The starting design is a 118-residue nanobody that sits against a ferredoxin from Actinomycetes, using all three CDRs and part of its framework. All structures and binding effects described here are computed, not measured.

Target sequence: MKISVDNDQCAGNGSCFEVDPELFPLDDEGYSEVGQGREVPAGKEDVAQEGVDACPMAALFVEPE

Starting design: EVQLVESGGGLVQPGGSLTLSCAASGFTVSTGKMAWYRQAPGKKRELVAGINRRGITDYMDSVKGRFTISRDNAKNSVYLQMNSLRAEDTAVYYCAARLTVYLREPYWGQGTLVTVSS

Numbering is sequential along each chain, with no antibody scheme. The binder's CDR2 lies along target D53 to M57, while K33 in CDR1 hydrogen-bonds to the target backbone nearby. In CDR3, V101 and L103 pair their backbones with target strand residue V62. Framework residues Y37, L47 and M60 between them cover target Q9 and M57. Each trial mutates the parent sequence, meaning the best design so far, and only improvements carry forward.

## Trial 1: N52→H + L103→P

Binder N52 hydrogen-bonds to the backbone of target A54, and binder L103 rests on target F61 while pairing with V62. The variant is predicted to perform far worse than the parent sequence, and has no reliable pose. Proline lacks the amide hydrogen used in strand pairing, which may matter, though histidine could also be responsible.

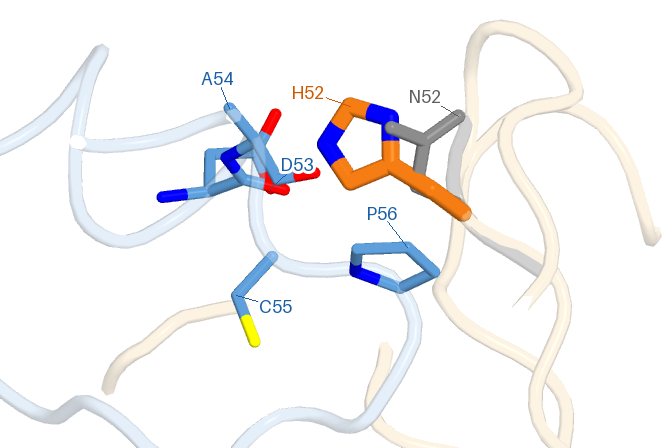
N52→H overlaid on the parent's pose near target A54 and P56, with the old side chain gray, the new one orange and target residues blue. Dashes in these pictures mark polar contacts in a single prediction; the description keeps to bonds found in a majority of the models.

## Trial 2: K33→A + R53→Y

Binder K33 hydrogen-bonds to the target backbone at V52, D53 and C55, and binder R53 salt-bridges target D53. With these mutations, the complex is predicted to form far less readily. No convincing arrangement emerges, plausibly because both positive charges facing that aspartate are gone.

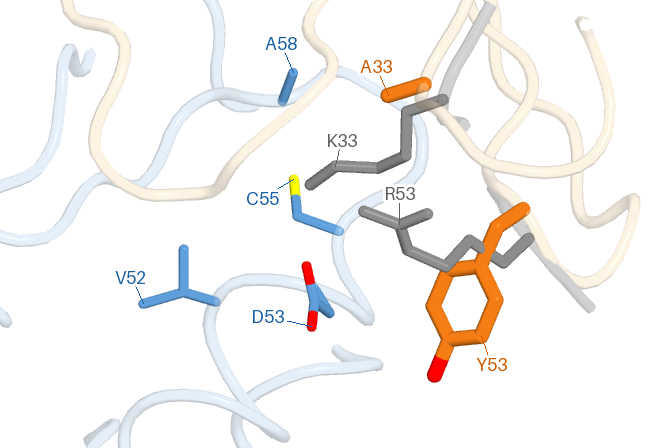
K33→A + R53→Y beside target V52, D53, C55 and A58.

## Trial 3: D58→Y + V101→I

Binder D58 lies against target N13, P56 and M57, and binder V101 nestles among target Q49, V52, D53 and V62. My read of the prediction: probably a large loss in affinity. The binder's placement becomes uncertain. Both side chains grow, so either could crowd its site.

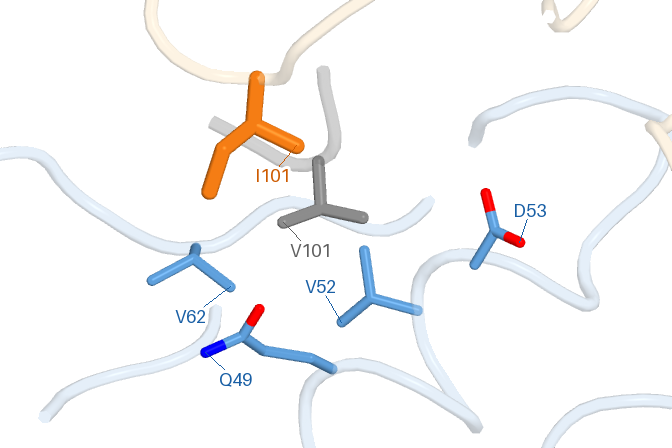
V101→I overlaid on the parent's pose among target Q49, V52, D53 and V62.

## Trial 4: N52→M + R53→N

These binder neighbours hold the target's A54 backbone and D53 carboxylate, respectively. The modelled variant does far worse than the parent sequence. Its contacts cannot be trusted, but methionine cannot replace asparagine's hydrogen bond, nor asparagine arginine's charge, so I suspect lost polar anchoring.

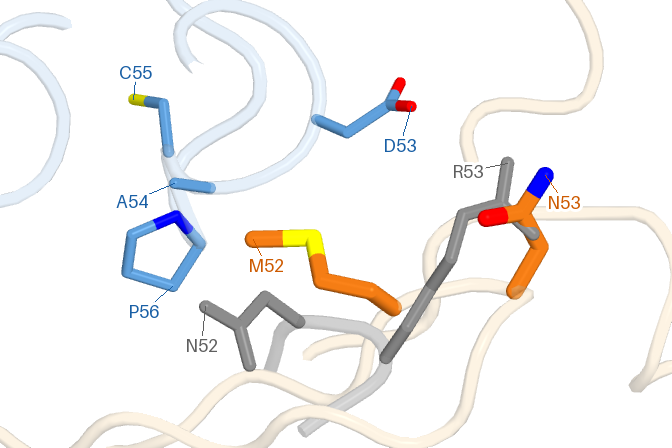
N52→M + R53→N along target D53 to P56.

## Trial 5: Y59→T

Binder Y59 only grazes target A11 and M57. With threonine, the complex is predicted to form more readily, and the mutation is kept. T59 is just as peripheral, but binder D58 gains a hydrogen bond to target N13. The benefit may be indirect, with the smaller residue letting its neighbour settle.

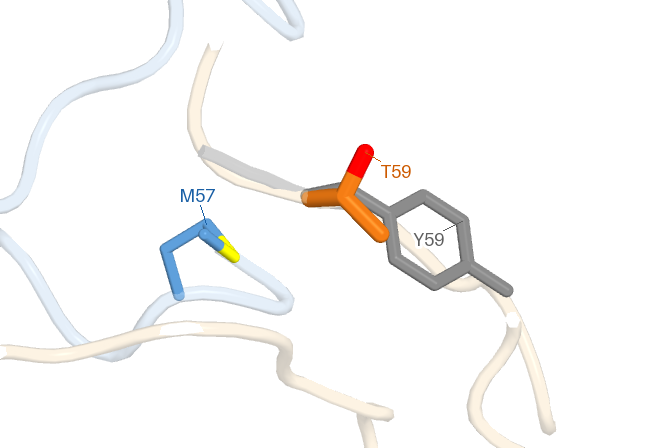
Y59→T near target M57.

## Trial 6: R53→K + T57→S

Binder R53 pairs with target D53, while binder T57 brushes target N13 and P56. I read the prediction as a probable gain in affinity, and both mutations carry forward. Binder K53 keeps the salt bridge, and binder K33 forms its own to target D53, giving up hydrogen bonds to the target's D53 and C55 backbone. Binder N52 comes off target P56. Better charge pairing may explain the gain, though neither mutation is isolated.

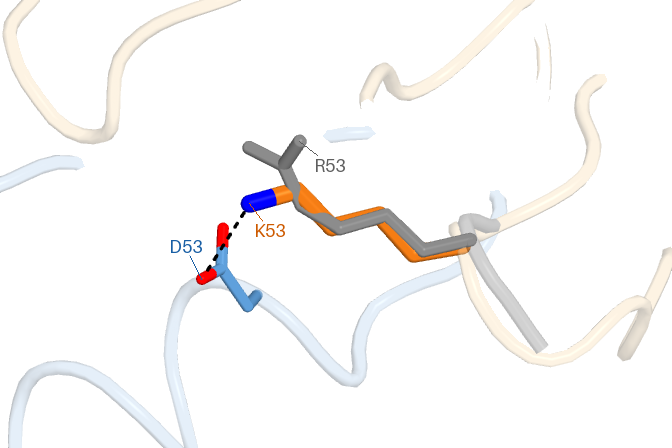
R53→K facing target D53.

## Trial 7: S57→M + T59→Y

Binder S57 skims target N13 and P56, and binder T59 skims target A11 and M57. The variant is predicted to fall far below the parent sequence. Both replacements stay peripheral, yet the binder loses K33's salt bridge, K53's packing and D58's hydrogen bond, while some starting contacts return. These edge positions seem to influence how the anchoring residues sit.

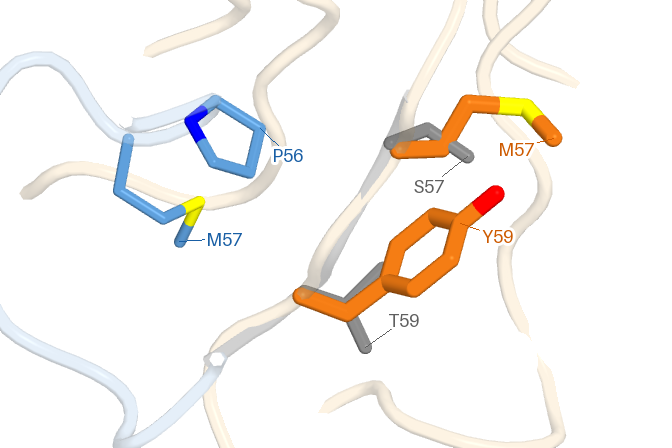
S57→M + T59→Y near target P56 and M57.

## Trial 8: D58→Y + V101→I

This pair returns with binder D58 now hydrogen-bonded to target N13, and binder V101 against target V52 and V62. The complex is again predicted to form far less readily, with no dependable pose. If crowding is the cause, the intervening mutations have not relieved it.

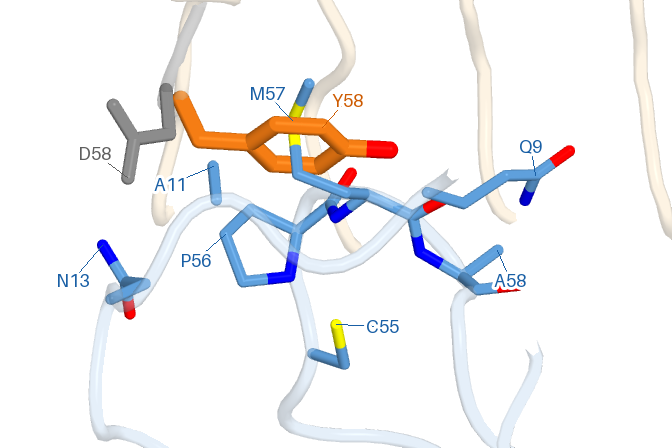
D58→Y overlaid on the parent's pose near target N13, P56 and M57.

## Trial 9: D58→H + T59→Y

Binder D58 engages target N13, P56 and M57, while binder T59 hardly reaches the target. My read: probably a large drop in predicted affinity. The model cannot place this variant securely. Histidine may disrupt the bond to target N13, but restoring tyrosine also undoes an earlier gain.

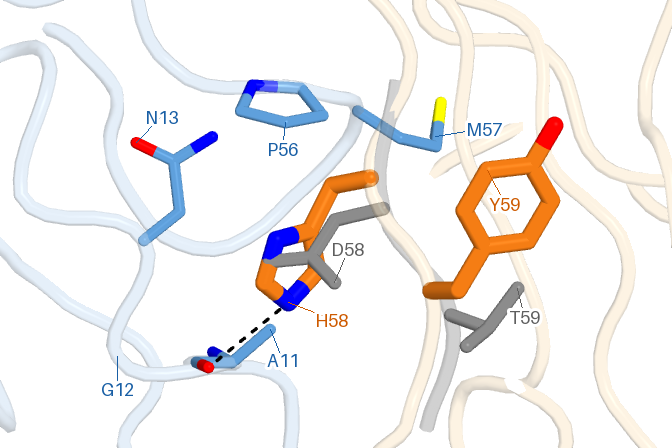
D58→H + T59→Y beside target A11, N13, P56 and M57.

## Trial 10: Y102→H + L103→Y

In CDR3, Y102 leans on target V62 and L103 on target F61. The variant is predicted to perform worse than the parent sequence. Both replacements keep those contacts, and H102 adds a hydrogen bond to the target's V62 backbone, so the contacts do not explain the loss.

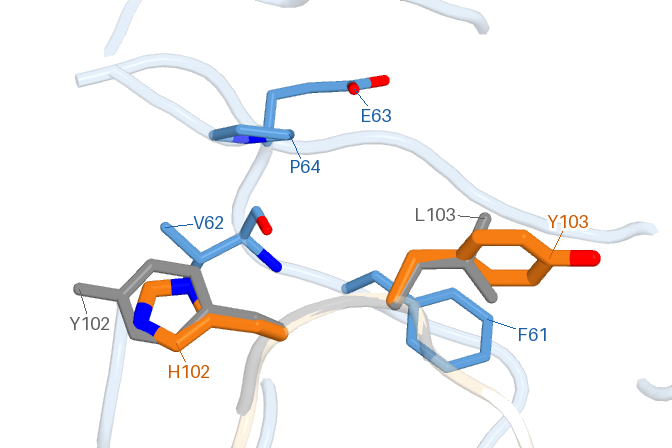
Y102→H + L103→Y along target F61 to P64.

## Trial 11: S57→N + D58→G

Binder S57 lies at the rim, beside D58 and its hydrogen bond to target N13. After mutation, the modelled complex forms much less readily. Binder N57 remains marginal, and G58 scarcely meets target N13, P56 and M57. Losing the aspartate's bond and packing is a likely reason, though the asparagine may contribute.

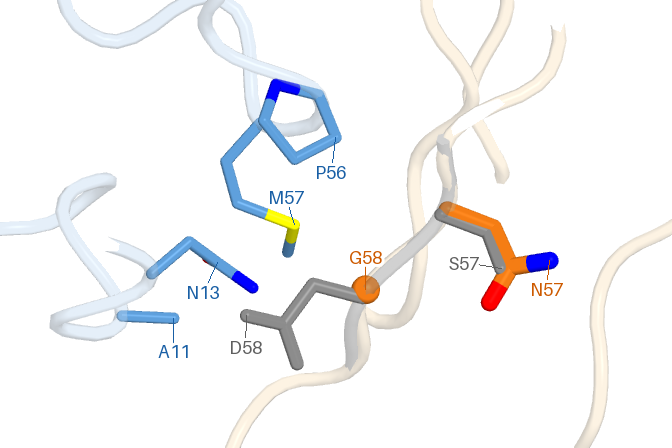
S57→N + D58→G near target A11, N13, P56 and M57.

## Trial 12: I56→Y + D58→T

Binder I56 lightly touches target N13, S15 and P56, adjoining the patch held by binder D58. I take the prediction to mean a probable steep loss in affinity. No pose is credible. Threonine may be unable to stand in for aspartate, or tyrosine may be too bulky.

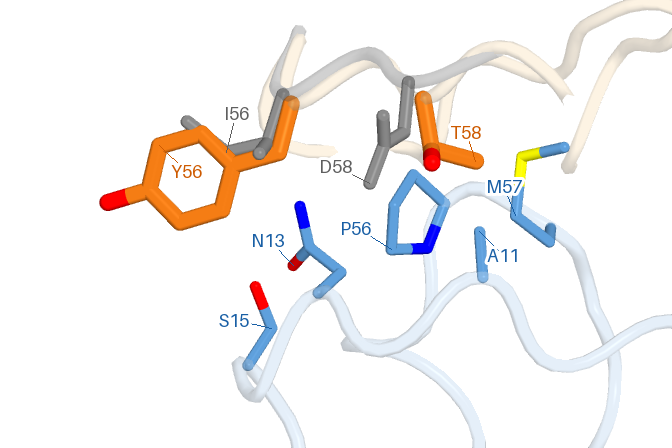
I56→Y + D58→T overlaid on the parent's pose near target N13, S15, P56 and M57.

## Trial 13: I56→V

This trims binder I56, which makes only glancing contact with target N13, S15 and P56. The variant is predicted to perform on par with the parent sequence and is not kept. Valine is equally detached, so the missing methyl probably contributed little. Binder R98 gains contact with target F61, to no evident benefit.

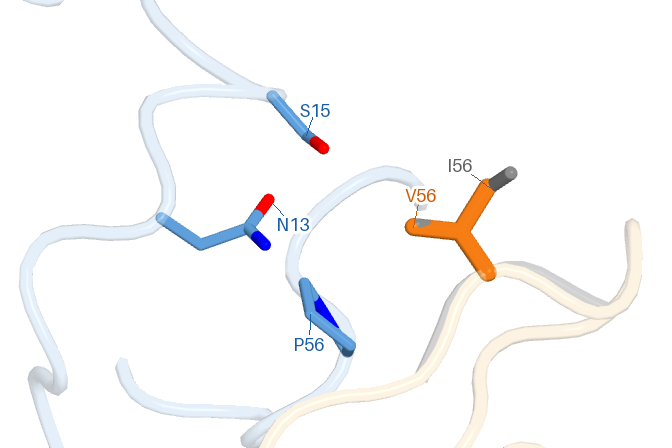
I56→V near target N13, S15 and P56.

## Trial 14: I56→L + L103→D

Binder I56 hovers by target P56, and binder L103 rests on target F61. With both mutations, the complex is predicted to form more readily, and this becomes the parent sequence. Binder L56 now sits against target P56, while binder D103 has no persistent target contact.

Elsewhere, binder R98 hydrogen-bonds to target Q9 and meets target A58, and binder R104 salt-bridges target D6. Binder N52 and D58 lose some packing. Leucine's shape, a rearranged CDR3 or both could account for the gain.

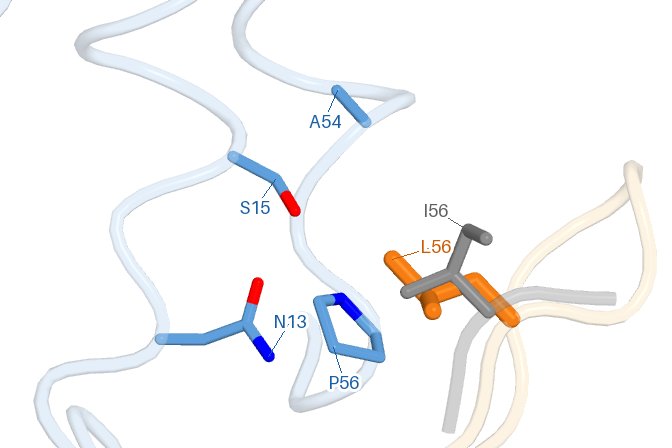
I56→L among target N13, S15, A54 and P56.

## Trial 15: G50→A + R104→Y

Binder G50 just reaches target P56 and M57, while binder R104 pairs with target D6 and lies on target F61. My read of the model: probably a major loss in affinity. The pose is unresolved. Tyrosine cannot keep the salt bridge, and alanine's methyl may also lack room.

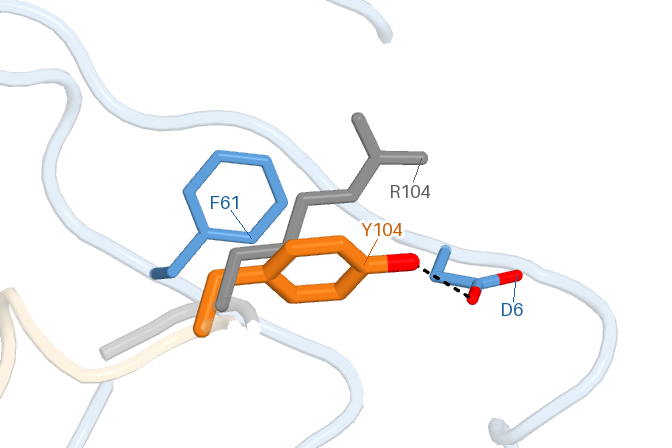
R104→Y beside target D6 and F61.

## Trial 16: S57→T + Y102→S

Binder S57 grazes target P56, and binder Y102 covers target V62. The variant is predicted to fare worse than the parent sequence. Binder S102 hydrogen-bonds to the target's V62 backbone but loses the packing, perhaps a poor trade. Binder T57 stays peripheral, though it reverses part of an earlier improvement.

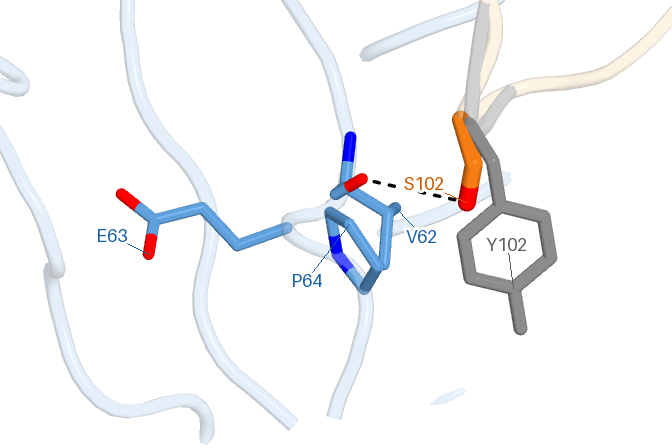
Y102→S beside target V62, E63 and P64.

## Trial 17: I51→M + S57→V

Binder I51 makes a backbone-to-backbone hydrogen bond with target P56, which binder S57 only brushes. The mutated complex is predicted to form about as readily, so the parent sequence stays. Binder M51 keeps the bond, V57 remains at the edge, and N52 regains packing on target A54. A main-chain contact can plausibly tolerate a different side chain.

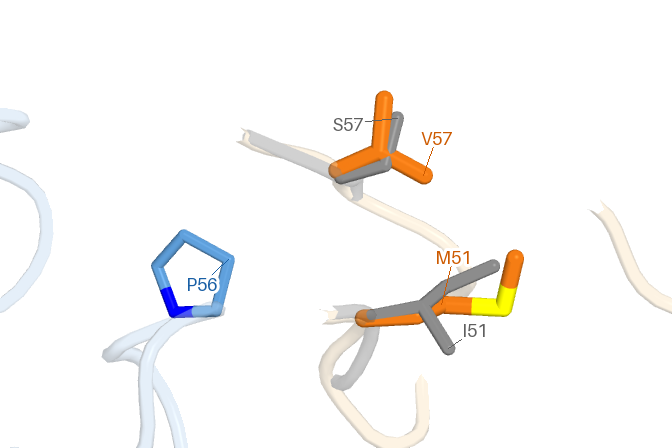
I51→M + S57→V near target P56.

## The final design and what the target wants

The best design comes from trial 14 and carries R53→K + I56→L + T57→S + Y59→T + L103→D. It is predicted to bind far better than the start, with a confidently modelled interface.

Final design: EVQLVESGGGLVQPGGSLTLSCAASGFTVSTGKMAWYRQAPGKKRELVAGINKRGLSDTMDSVKGRFTISRDNAKNSVYLQMNSLRAEDTAVYYCAARLTVYDREPYWGQGTLVTVSS

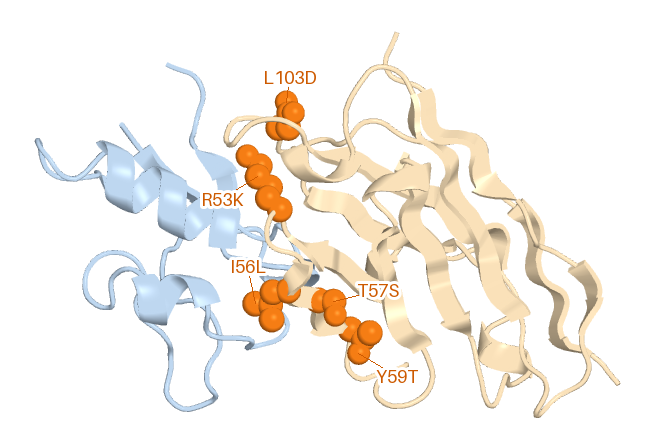
The final complex, with the target pale blue, the binder pale orange and side chains that differ from the start as orange spheres.

The predictions favor positive side chains opposite the target's aspartates: binder K33 and K53 at target D53, and binder R104 at target D6. They also favor polar partners along the target's loops and helices, with binder D58 at target N13, binder N52 at the target's A54 backbone, and binder Y37 and R98 at target Q9.

Nonpolar contacts complete the interface. Binder L56 meets target P56, binder L47 and M60 cover target M57, and binder V101 and Y102 lie on target V62. At the binder's rim, small residues at 57 and 59 are favored, most clearly threonine at 59. Binder position 51 works through its backbone, and 103 need not touch the target.

The predictions argue against removing the binder's anchoring charges, replacing N52, D58 or Y102, enlarging G50 or V101, or putting proline at 103. Each of these warnings comes from paired mutations, so individual blame is uncertain. The most repeated concerns binder D58, where every variant that replaces it is predicted to bind far worse.